# Editing an antibody against Hha

The target is hemolysin expression-modulating protein Hha from Escherichia coli O157:H7.

Target sequence: MSEKPLTKTDYLMRLRRCQTIDTLERVIEKNKYELSDNELAVFYSAADHRLAELTMNKLYDKIPSSVWKFIR

Starting antibody Fv, numbered sequentially along each chain: VH: QVQLVQSGAEVKKPGSSVKVSCKASGYDFSDGGISWVRQAPGQGLEYLGIIYPGYDRTNYNEKFKGRVTITADKSTSTAYMELSSLRSEDTAVYYCARDVGTVRFPSHTIDVWGQGTMVTVSS VL: DVVMTQSPLSLPVTLGQPASISCRSSQSLVDSYGHTYLYWFQQRPGQSPRRLIYKVSRRDSGVPDRFSGSGSGTDFTLKISRVEAEDVGVYYCMQGLQSPPTFGQGTKLEIK

A model of the two together, with the target as the first chain:
């Protein structure tokens, strides 16, 4: 059975297991090695989303645009 | 399929400006960035800059300081590159390209290119 | 800026024979996690560039397996195991680790 590509939400649900930014960074670096560039484009969007959640200590369905000002 | 479709060829006089559009489809425009690269006739590839539409952030090659402006319109999934104070040496094909890297994780991974826009600068 | 140097700049090849293109960078392209940001593009006459290889050795979708990339650190190679007529064009390496991303000068592959 061929698998469909993972979505942003799929990656985000996996990344929500990360409870610290340090853990998130390690997971991101592992996935940078293993994922193709097409997969990475989607993964990076989810990773930025999770980084925003950890920074603000809050879960979001969609990151408010004002939050990005706090992300370096 | 990821596609980048650019506006048509332009003929400009020295000292004027040009604005090239790049409409993206087949992916979420807020993911990653759009880089701009040019190629003078018979020459290699030269990077101009990037916009990350999701953060509305840009980074420019310092070589073009003050002359290049890159913008994006998320409602139409379109990026724009404007080059001002045109000189004859700005004659080139201008490409937009999808860049997989992000502002937070800055590594340029250009994967899909537009068809190119010829800009000719002549008196 | 990271300087990317290709050799040869002109590469005449007999159909069916192998071809090899070298690319050297002025700085290591390896990040602190061991990932290498070296890419190869093909530009056929009159066309926009097409990515062939990303991250040194990974072929893009639809790229024939006669294309392979290798190398580490600062020295990289693109190989075509058996050149076909459709392979005519200019080949560019690019580094994506340091901003601005920079390209090699190009290697023009021709059938002799």
């Amino acid at each position: 059975m061929s698998e469909k590509p993972l979505t942003k939400t799929d990656y985000l649900m996996r990344l929500r297991r990360c409870q610290t930014i340090d853990t998130l960074e390690r997971v991101i670096e592992k996935n940078k090695y293993e994922l193709s560039d097409n997969e990475l484009a989607v993964f990076y969007s989810a990773a930025d989303h999770r980084l925003a959640e950890l920074t603000m200590n809050k879960l979001y369905d969609k990151i408010p645009s004002s939050v990005w000002k706090f992300i370096r | 399929q990821v596609q980048l479709v650019q506006s048509g060829a332009e003929v400009k006089k020295p000292g004027s400006s040009v604005k090239v559009s790049c409409k993206a489809s087949g992916y979420d425009f807020s993911d990653g960035g759009i880089s701009w690269v040019r190629q003078a006739p018979g020459q290699g590839l030269e990077y101009l800059g990037i916009i990350y539409p999701g953060y509305d952030r840009t980074n420019y090659n310092e070589k073009f300081k003050g002359r290049v402006t890159i913008t994006a319109d998320k409602s139409t999934s379109t990026a724009y590159m404007e080059l001002s104070s045109l000189r004859s040496e700005d004659t080139a094909v201008y490409y937009c390209a999808r860049d997989v890297g992000t502002v937070r994780f800055p590594s340029h991974t250009i994967d899909v290119w537009g068809q190119g826009t010829m800009v000719t600068v002549s008196s | 800026d990271v300087v990317m140097t290709q050799s040869p700049l002109s590469l005449p090849v007999t159909l069916g024979q192998p071809a090899s293109i070298s690319c050297r960078s002025s700085q290591s392209l390896v990040d602190s996690y061991g990932h290498t940001y070296l890419y190869w593009f093909q530009q056929r006459p009159g066309q926009s560039p097409r990515r062939l290889i990303y991250k040194v050795s990974r072929r893009d979708s639809g790229v024939p397996d006669r294309f392979s990339g290798s190398g580490s650190g600062t020295d990289f190679t693109l190989k075509i195991s058996r050149v076909e007529a459709e392979d005519v064009g200019v080949y560019y390496c690019m580094q994506g680790l340091q901003s601005p991303p920079t390209f090699g000068q190009g290697t023009k592959l021709e059938i002799k």

All structures and binding effects described here come from computation, not measurement.

## The heavy-chain loops around target Tyr44

Heavy Arg104 lies against target Leu51, near the like charge of target Arg72, and heavy Phe105 meets target Ile28 and Tyr44. Heavy Ser107 and His108 make no lasting contact. How would binding shift with heavy Arg104→His, Phe105→Tyr, Ser107→Pro and His108→Tyr?

It is predicted to weaken, so the starting design remains the baseline. The mutant cannot be placed reliably on Hha, leaving no contacts to explain the loss.

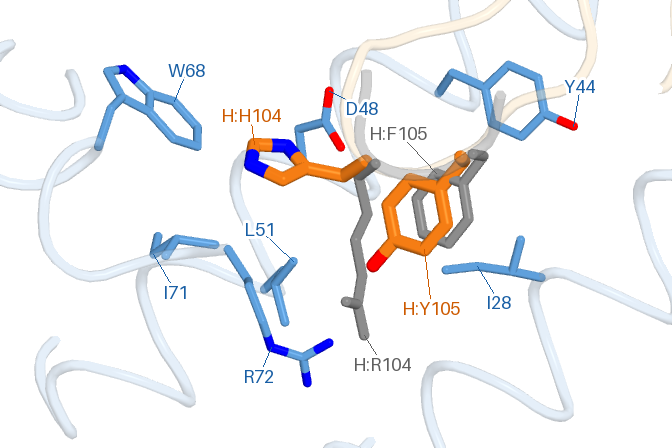
Heavy Phe105→Tyr and Arg104→His, with old side chains gray, new ones orange, and target residues including Ile28, Tyr44 and Leu51 blue. Each close-up shows one of several predicted models, with close polar atoms joined by dashes; the description keeps to bonds found in a majority of the models.

Heavy Arg57 hydrogen-bonds to the target Ile71 backbone, heavy Val100 touches target Asp37, Leu40, Ala41 and Tyr44, and heavy Thr102 and Phe105 also meet that tyrosine. If heavy Arg57→Tyr, Val100→Leu, Thr102→Phe and Phe105→Leu were made, would binding suffer?

No, it is expected to hold steady, and the baseline stays. Heavy Phe102 spreads across target Ile28, Tyr44, Ala47, Asp48 and Leu51, and heavy Leu105 meets target Glu25, Ile28 and Glu29. However, heavy Tyr57 loses its hold and heavy Leu100 keeps only target Asp37, so gains and losses may cancel.

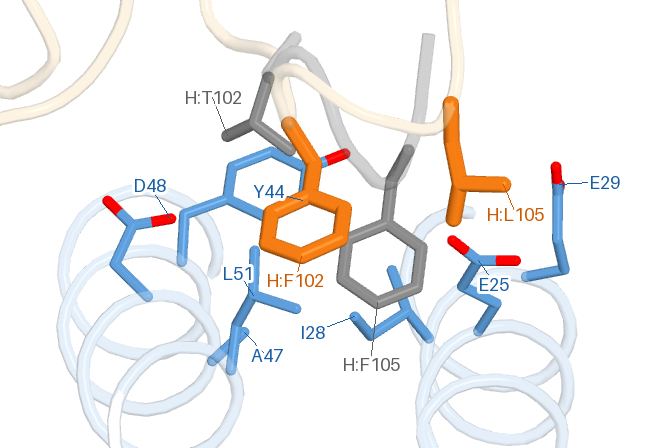
Heavy Thr102→Phe and Phe105→Leu near target Ile28 and Tyr44, with the old binder overlaid on the new pose.

Heavy Thr102 rests on target Tyr44, while heavy Val103 grazes target Arg72. Compared with the baseline, does the mutant with heavy Thr102→Tyr and Val103→Trp bind better?

No, predicted binding declines. No dependable pose emerges, so crowding by the bulky rings is only a guess.

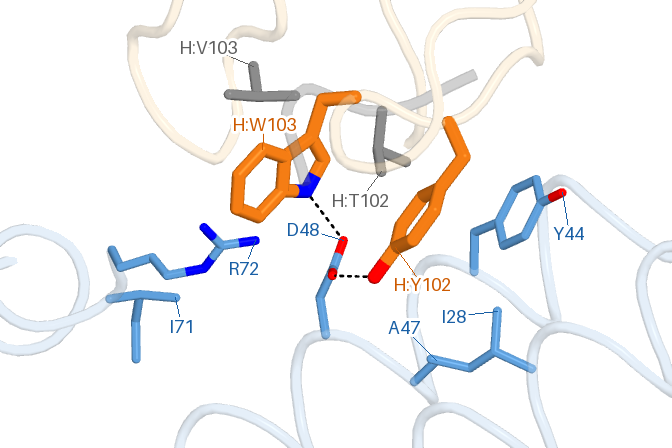
Heavy Thr102→Tyr and Val103→Trp near target Tyr44, Asp48 and Arg72.

## The contacts at target Glu29, Tyr33 and Ser45

Light Tyr33 leans on target Glu29. Does light Tyr33→Phe reduce affinity?

Yes, computed affinity decreases. The edit removes only a hydroxyl, which might suit this charged surface, but the pose is too uncertain to show a cause.

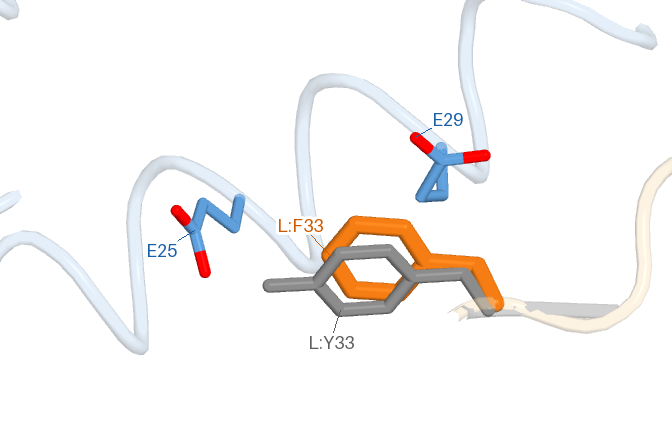
Light Tyr33→Phe near target Glu25 and Glu29, with the old binder overlaid on the new pose.

Heavy Asp31 hydrogen-bonds to target Ser45. How would binding shift with heavy Asp31→Tyr plus light Tyr33→Phe, the same edit beside target Glu29?

It is predicted to strengthen, and both edits enter the baseline. Heavy Tyr31 lies against target Lys8, Val42 and Ser45, while light Phe33 still meets target Glu29. Since the light edit fares worse alone, the gain probably comes from heavy Tyr31, whose ring covers more surface than aspartate can.

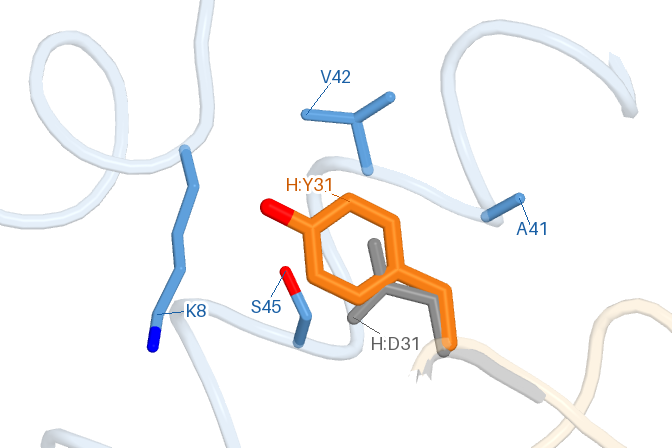
Heavy Asp31→Tyr beside target Lys8, Val42 and Ser45.

Light Asp31 forms a salt bridge with target Lys32 but sits near the like-charged target Glu29. Light Arg58 hydrogen-bonds to the target Tyr33 backbone. If light Asp31→Asn and Arg58→Tyr were made, would binding suffer?

Yes, modelled binding suffers greatly. No reliable pose results. Losing the salt bridge or the backbone bond could be responsible, but the two edits cannot be separated.

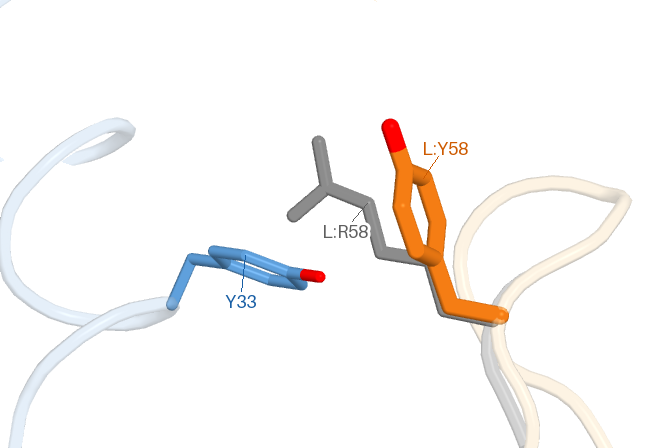
Light Arg58→Tyr beside target Tyr33, with the old binder overlaid on the new pose.

## The heavy-chain contacts from target Asp37 to Trp68

Heavy Phe105 sits against target Ile28 and Tyr44, and heavy Thr109 only brushes target Asp37. Does the mutant with heavy Phe105→Tyr and Thr109→Ser bind better than the baseline?

No, predicted binding is on a par, and the baseline stays. Heavy Tyr105 keeps the ring's partners, and heavy Ser109 hydrogen-bonds to target Asp37. Heavy Asp111 also comes near that acid, and repulsion may offset the new bond.

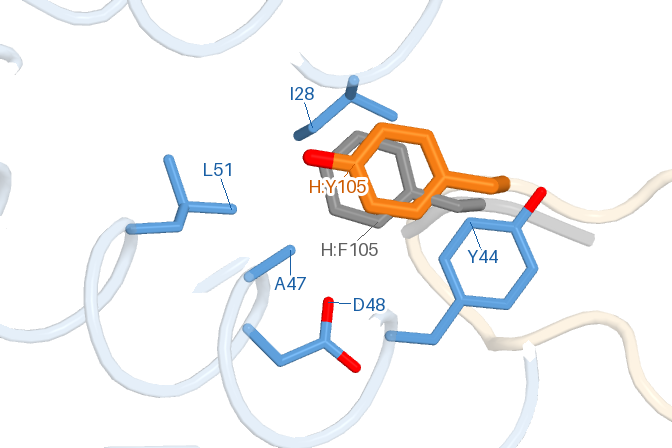
Heavy Phe105→Tyr among target Ile28, Tyr44 and Leu51.

Does heavy Phe105→Tyr alone, at that contact with target Ile28 and Tyr44, reduce affinity?

No, computed affinity seems steady, and the edit is not adopted here. The ring meets the same residues, suggesting that the site tolerates a hydroxyl without rewarding it.

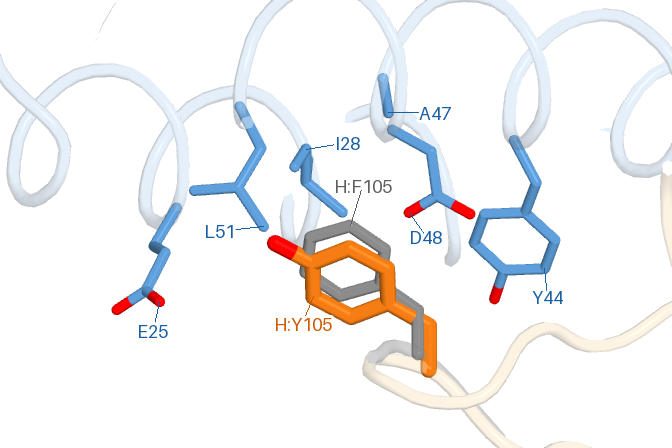
Heavy Phe105→Tyr near target Glu25, Ile28 and Tyr44.

Heavy Gly54 skims target Trp68, heavy His108 has no stable partner, and heavy Phe105 and Thr109 sit as before. How would binding shift with heavy Gly54→His, Phe105→Tyr, His108→Tyr and Thr109→Ser?

It is expected to strengthen, and all four edits join the baseline. Heavy His54 settles against target Trp68, heavy Tyr105 keeps its ring contacts, and heavy Ser109 bonds to target Asp37. The edits at heavy 105 and 109 are neutral as a pair, so the histidine's added packing is a plausible cause. Heavy Tyr108 makes no steady contact but could help indirectly.

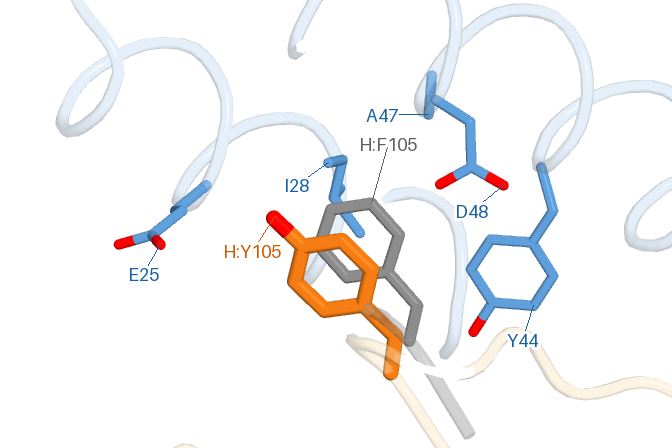
Heavy Phe105→Tyr beside target Ile28, Tyr44 and Asp48.

Heavy Val100 now touches target Asp37, Leu40 and Ala41, and heavy Thr102 touches target Tyr44. If heavy Val100→Lys and Thr102→Asn were made, would binding suffer?

No, it is predicted to hold steady, and neither edit is kept. Heavy Lys100 hydrogen-bonds to target Asn38, and heavy Asn102 to target Asp48. Meanwhile heavy Arg104 switches its salt bridge from target Glu25 to Asp48, and heavy Arg57 loses its backbone bond. The polar interactions appear to trade evenly.

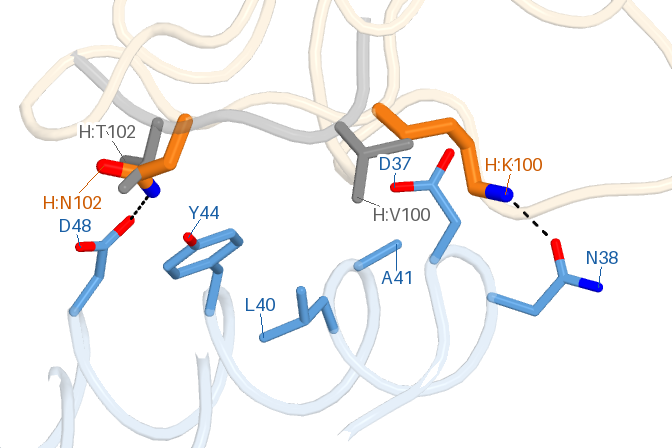
Heavy Val100→Lys and Thr102→Asn near target Asn38, Tyr44 and Asp48.

## The target's C-terminal patch

Heavy His54 rests against target Trp68. Compared with the baseline, does heavy His54→Phe improve binding?

No, predicted binding probably declines. Heavy Phe54 still meets the tryptophan, but neighboring heavy Tyr55 loses its packing against target Asp48, Trp68 and Ile71. The larger ring may unsettle that neighbor.

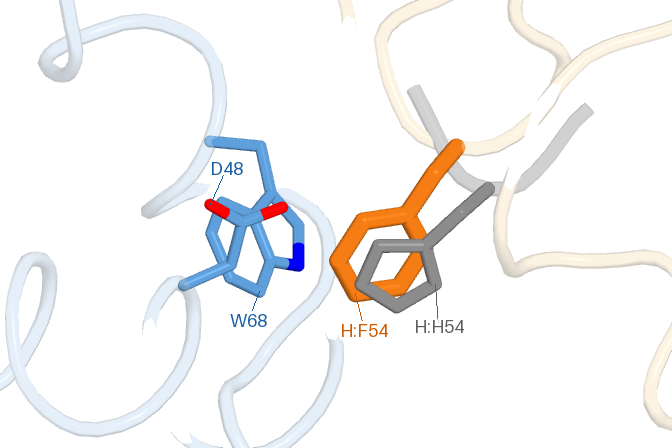
Heavy His54→Phe beside target Asp48 and Trp68.

Heavy Arg57 bonds to the target Ile71 backbone, and light Phe33 covers target Glu29. Do heavy Arg57→Trp and light Phe33→Val reduce affinity?

Yes, computed affinity probably decreases. Heavy Trp57 merely grazes target Arg72, and light Val33 hardly reaches target Glu29. Either the lost hydrogen bond or the lost ring contact could account for this.

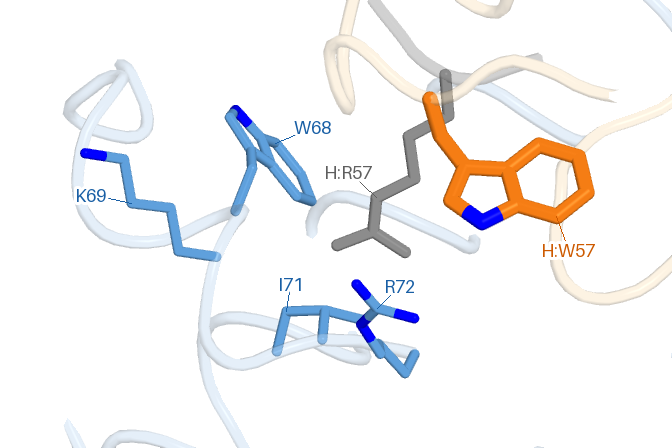
Heavy Arg57→Trp near target Trp68, Ile71 and Arg72.

## Target Asp37, the following helix and its flanks

Heavy Ser109 hydrogen-bonds to target Asp37. How would binding shift with heavy Ser109→Lys?

It is predicted to weaken. The lysine forms a salt bridge with target Asp37 and reaches target Leu40, but heavy Val100 loses target Asp37 and Ala41, and light Tyr54 also loses that aspartate. A long side chain seems to cost more in packing than its charge earns.

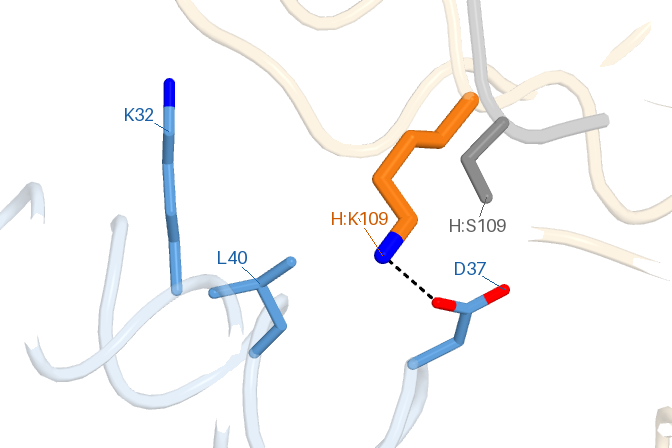
Heavy Ser109→Lys among target Lys32, Asp37 and Leu40.

Heavy Tyr31, heavy His54 and light Phe33 touch target Ser45, Trp68 and Glu29, respectively. Heavy Arg104 pairs with target Glu25 and lies on target Leu51. If heavy Tyr31→Asp, His54→Ile and Arg104→Tyr were made with light Phe33→Tyr, would binding suffer?

Yes, modelled binding probably suffers. Heavy Tyr104 engages target Leu51, Trp68, Ile71 and Arg72, but the salt bridge disappears, and heavy Tyr55 and Arg57 lose contacts. Giving up the heavy Tyr31 ring may also hurt, though no edit is isolated.

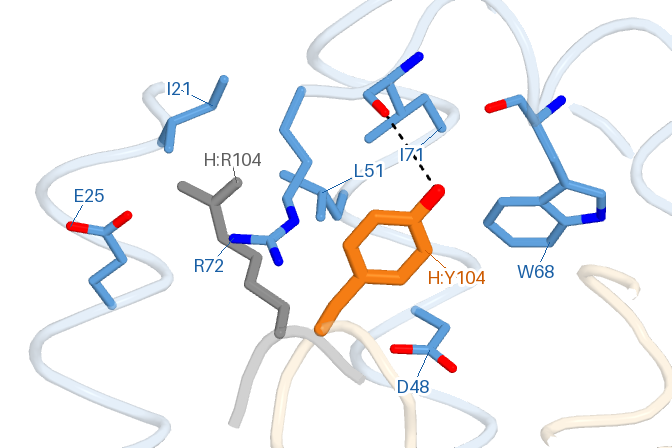
Heavy Arg104→Tyr near target Glu25, Leu51, Trp68 and Ile71.

Heavy His54 meets target Trp68, and heavy Val100 nestles among target Asp37, Leu40 and Ala41. Does the mutant with heavy His54→Gly and Val100→Leu bind better than the baseline?

No, predicted binding probably declines. Glycine scarcely reaches the tryptophan, and leucine retains only target Asp37, so thinner packing at either site may be the reason.

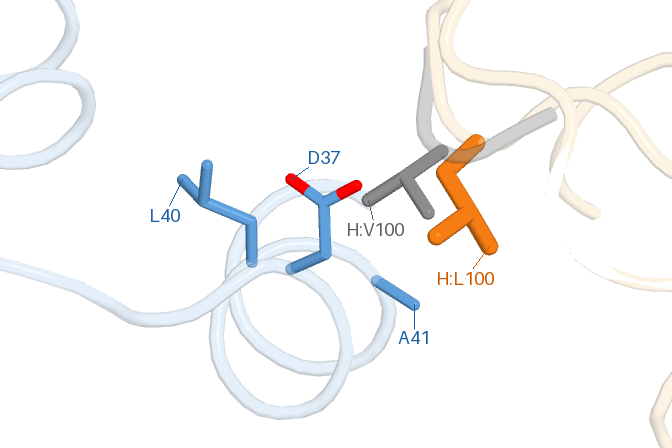
Heavy Val100→Leu beside target Asp37, Leu40 and Ala41.

Heavy Gly101 makes glancing contact with target Tyr44. Does heavy Gly101→Arg reduce affinity?

Yes, computed affinity falls sharply. There is no trustworthy pose to inspect, but the loop may need glycine's flexibility or lack room for arginine.

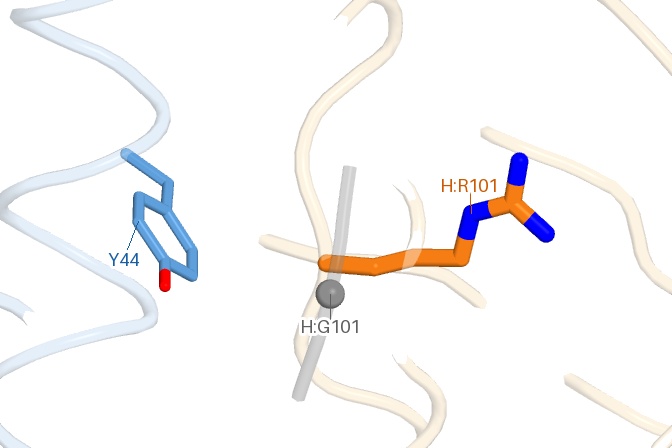
Heavy Gly101→Arg beside target Tyr44.

Heavy Tyr31 lies on target Ser45, and heavy Val100 on target Asp37, Leu40 and Ala41. How would binding shift with heavy Tyr31→Phe and Val100→Leu?

It is expected to weaken. Heavy Phe31 touches target Val42 and Ser45, while heavy Leu100 again misses target Leu40 and Ala41. Valine's compact shape may fit better, although the missing hydroxyl could also matter.

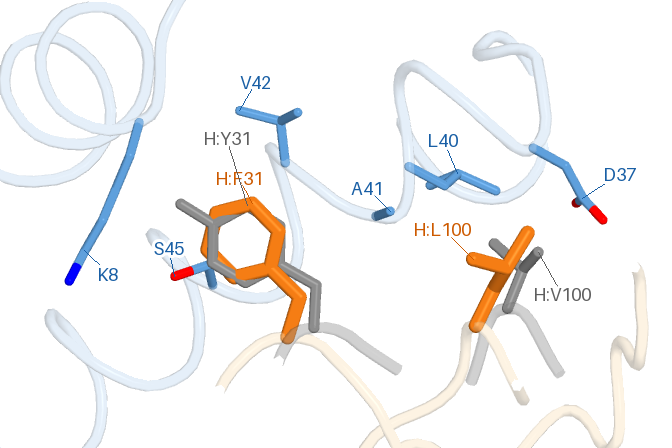
Heavy Tyr31→Phe and Val100→Leu near target Asp37, Ala41, Val42 and Ser45.

Heavy Asp111 just brushes target Asn38. If heavy Asp111→Gly were made, would binding suffer?

No, binding is predicted to improve, and the edit is kept. The glycine has no stable target contact, but light Thr36, Tyr37 and Lys55 gain interactions with target Tyr33. Removing a negative charge near target Asp37 may ease repulsion and let the light chain settle closer.

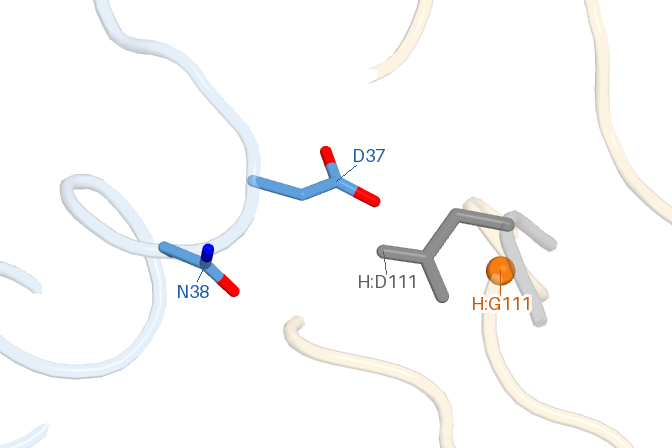
Heavy Asp111→Gly near target Asp37 and Asn38.

## The whole interface

The best design carries heavy Asp31→Tyr, Gly54→His, Phe105→Tyr, His108→Tyr, Thr109→Ser and Asp111→Gly, plus light Tyr33→Phe. It is predicted to bind far better than the start, with moderate confidence in its interface.

Final sequence: VH: QVQLVQSGAEVKKPGSSVKVSCKASGYDFSYGGISWVRQAPGQGLEYLGIIYPHYDRTNYNEKFKGRVTITADKSTSTAYMELSSLRSEDTAVYYCARDVGTVRYPSYSIGVWGQGTMVTVSS VL: DVVMTQSPLSLPVTLGQPASISCRSSQSLVDSFGHTYLYWFQQRPGQSPRRLIYKVSRRDSGVPDRFSGSGSGTDFTLKISRVEAEDVGVYYCMQGLQSPPTFGQGTKLEIK

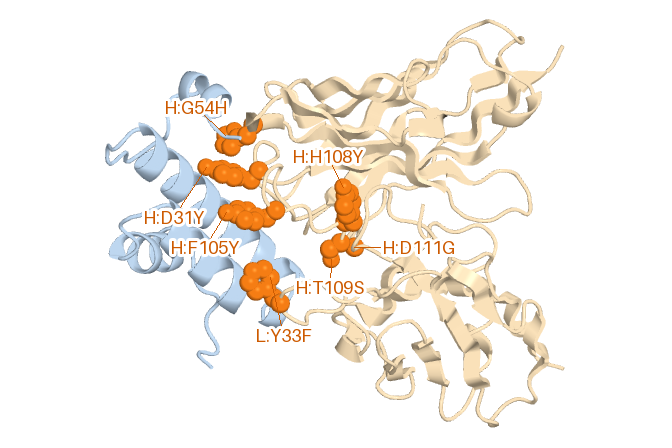
The final complex, with the target pale blue, the binder pale orange and changed side chains as orange spheres.

The predictions favor rings at the heavy chain's contacts: tyrosine at 31 by target Lys8 and Ser45, histidine at 54 and tyrosine at 55 by target Trp68, and phenylalanine or tyrosine at 105 by target Ile28 and Tyr44. Between target Asp37 and Tyr44 they favor compact residues, namely heavy Val100, Gly101, Ser109 and Gly111, although heavy Lys100 with Asn102 is tolerated.

Polar anchors complete the modelled interface. Heavy Arg104 and light Arg51 pair with target Glu25 and Asp37, respectively. Heavy Arg57 holds the target Ile71 backbone, and light Lys55 and Arg58 hold the backbone around target Tyr33.

The predictions disfavor arginine at heavy 101, lysine at heavy 109, replacing light Asp31 and Arg58 together, and probably phenylalanine at heavy 54. Light Phe33 is carried along without evidence that it helps. Overall, they favor adding contacts only where the neighbors can keep theirs.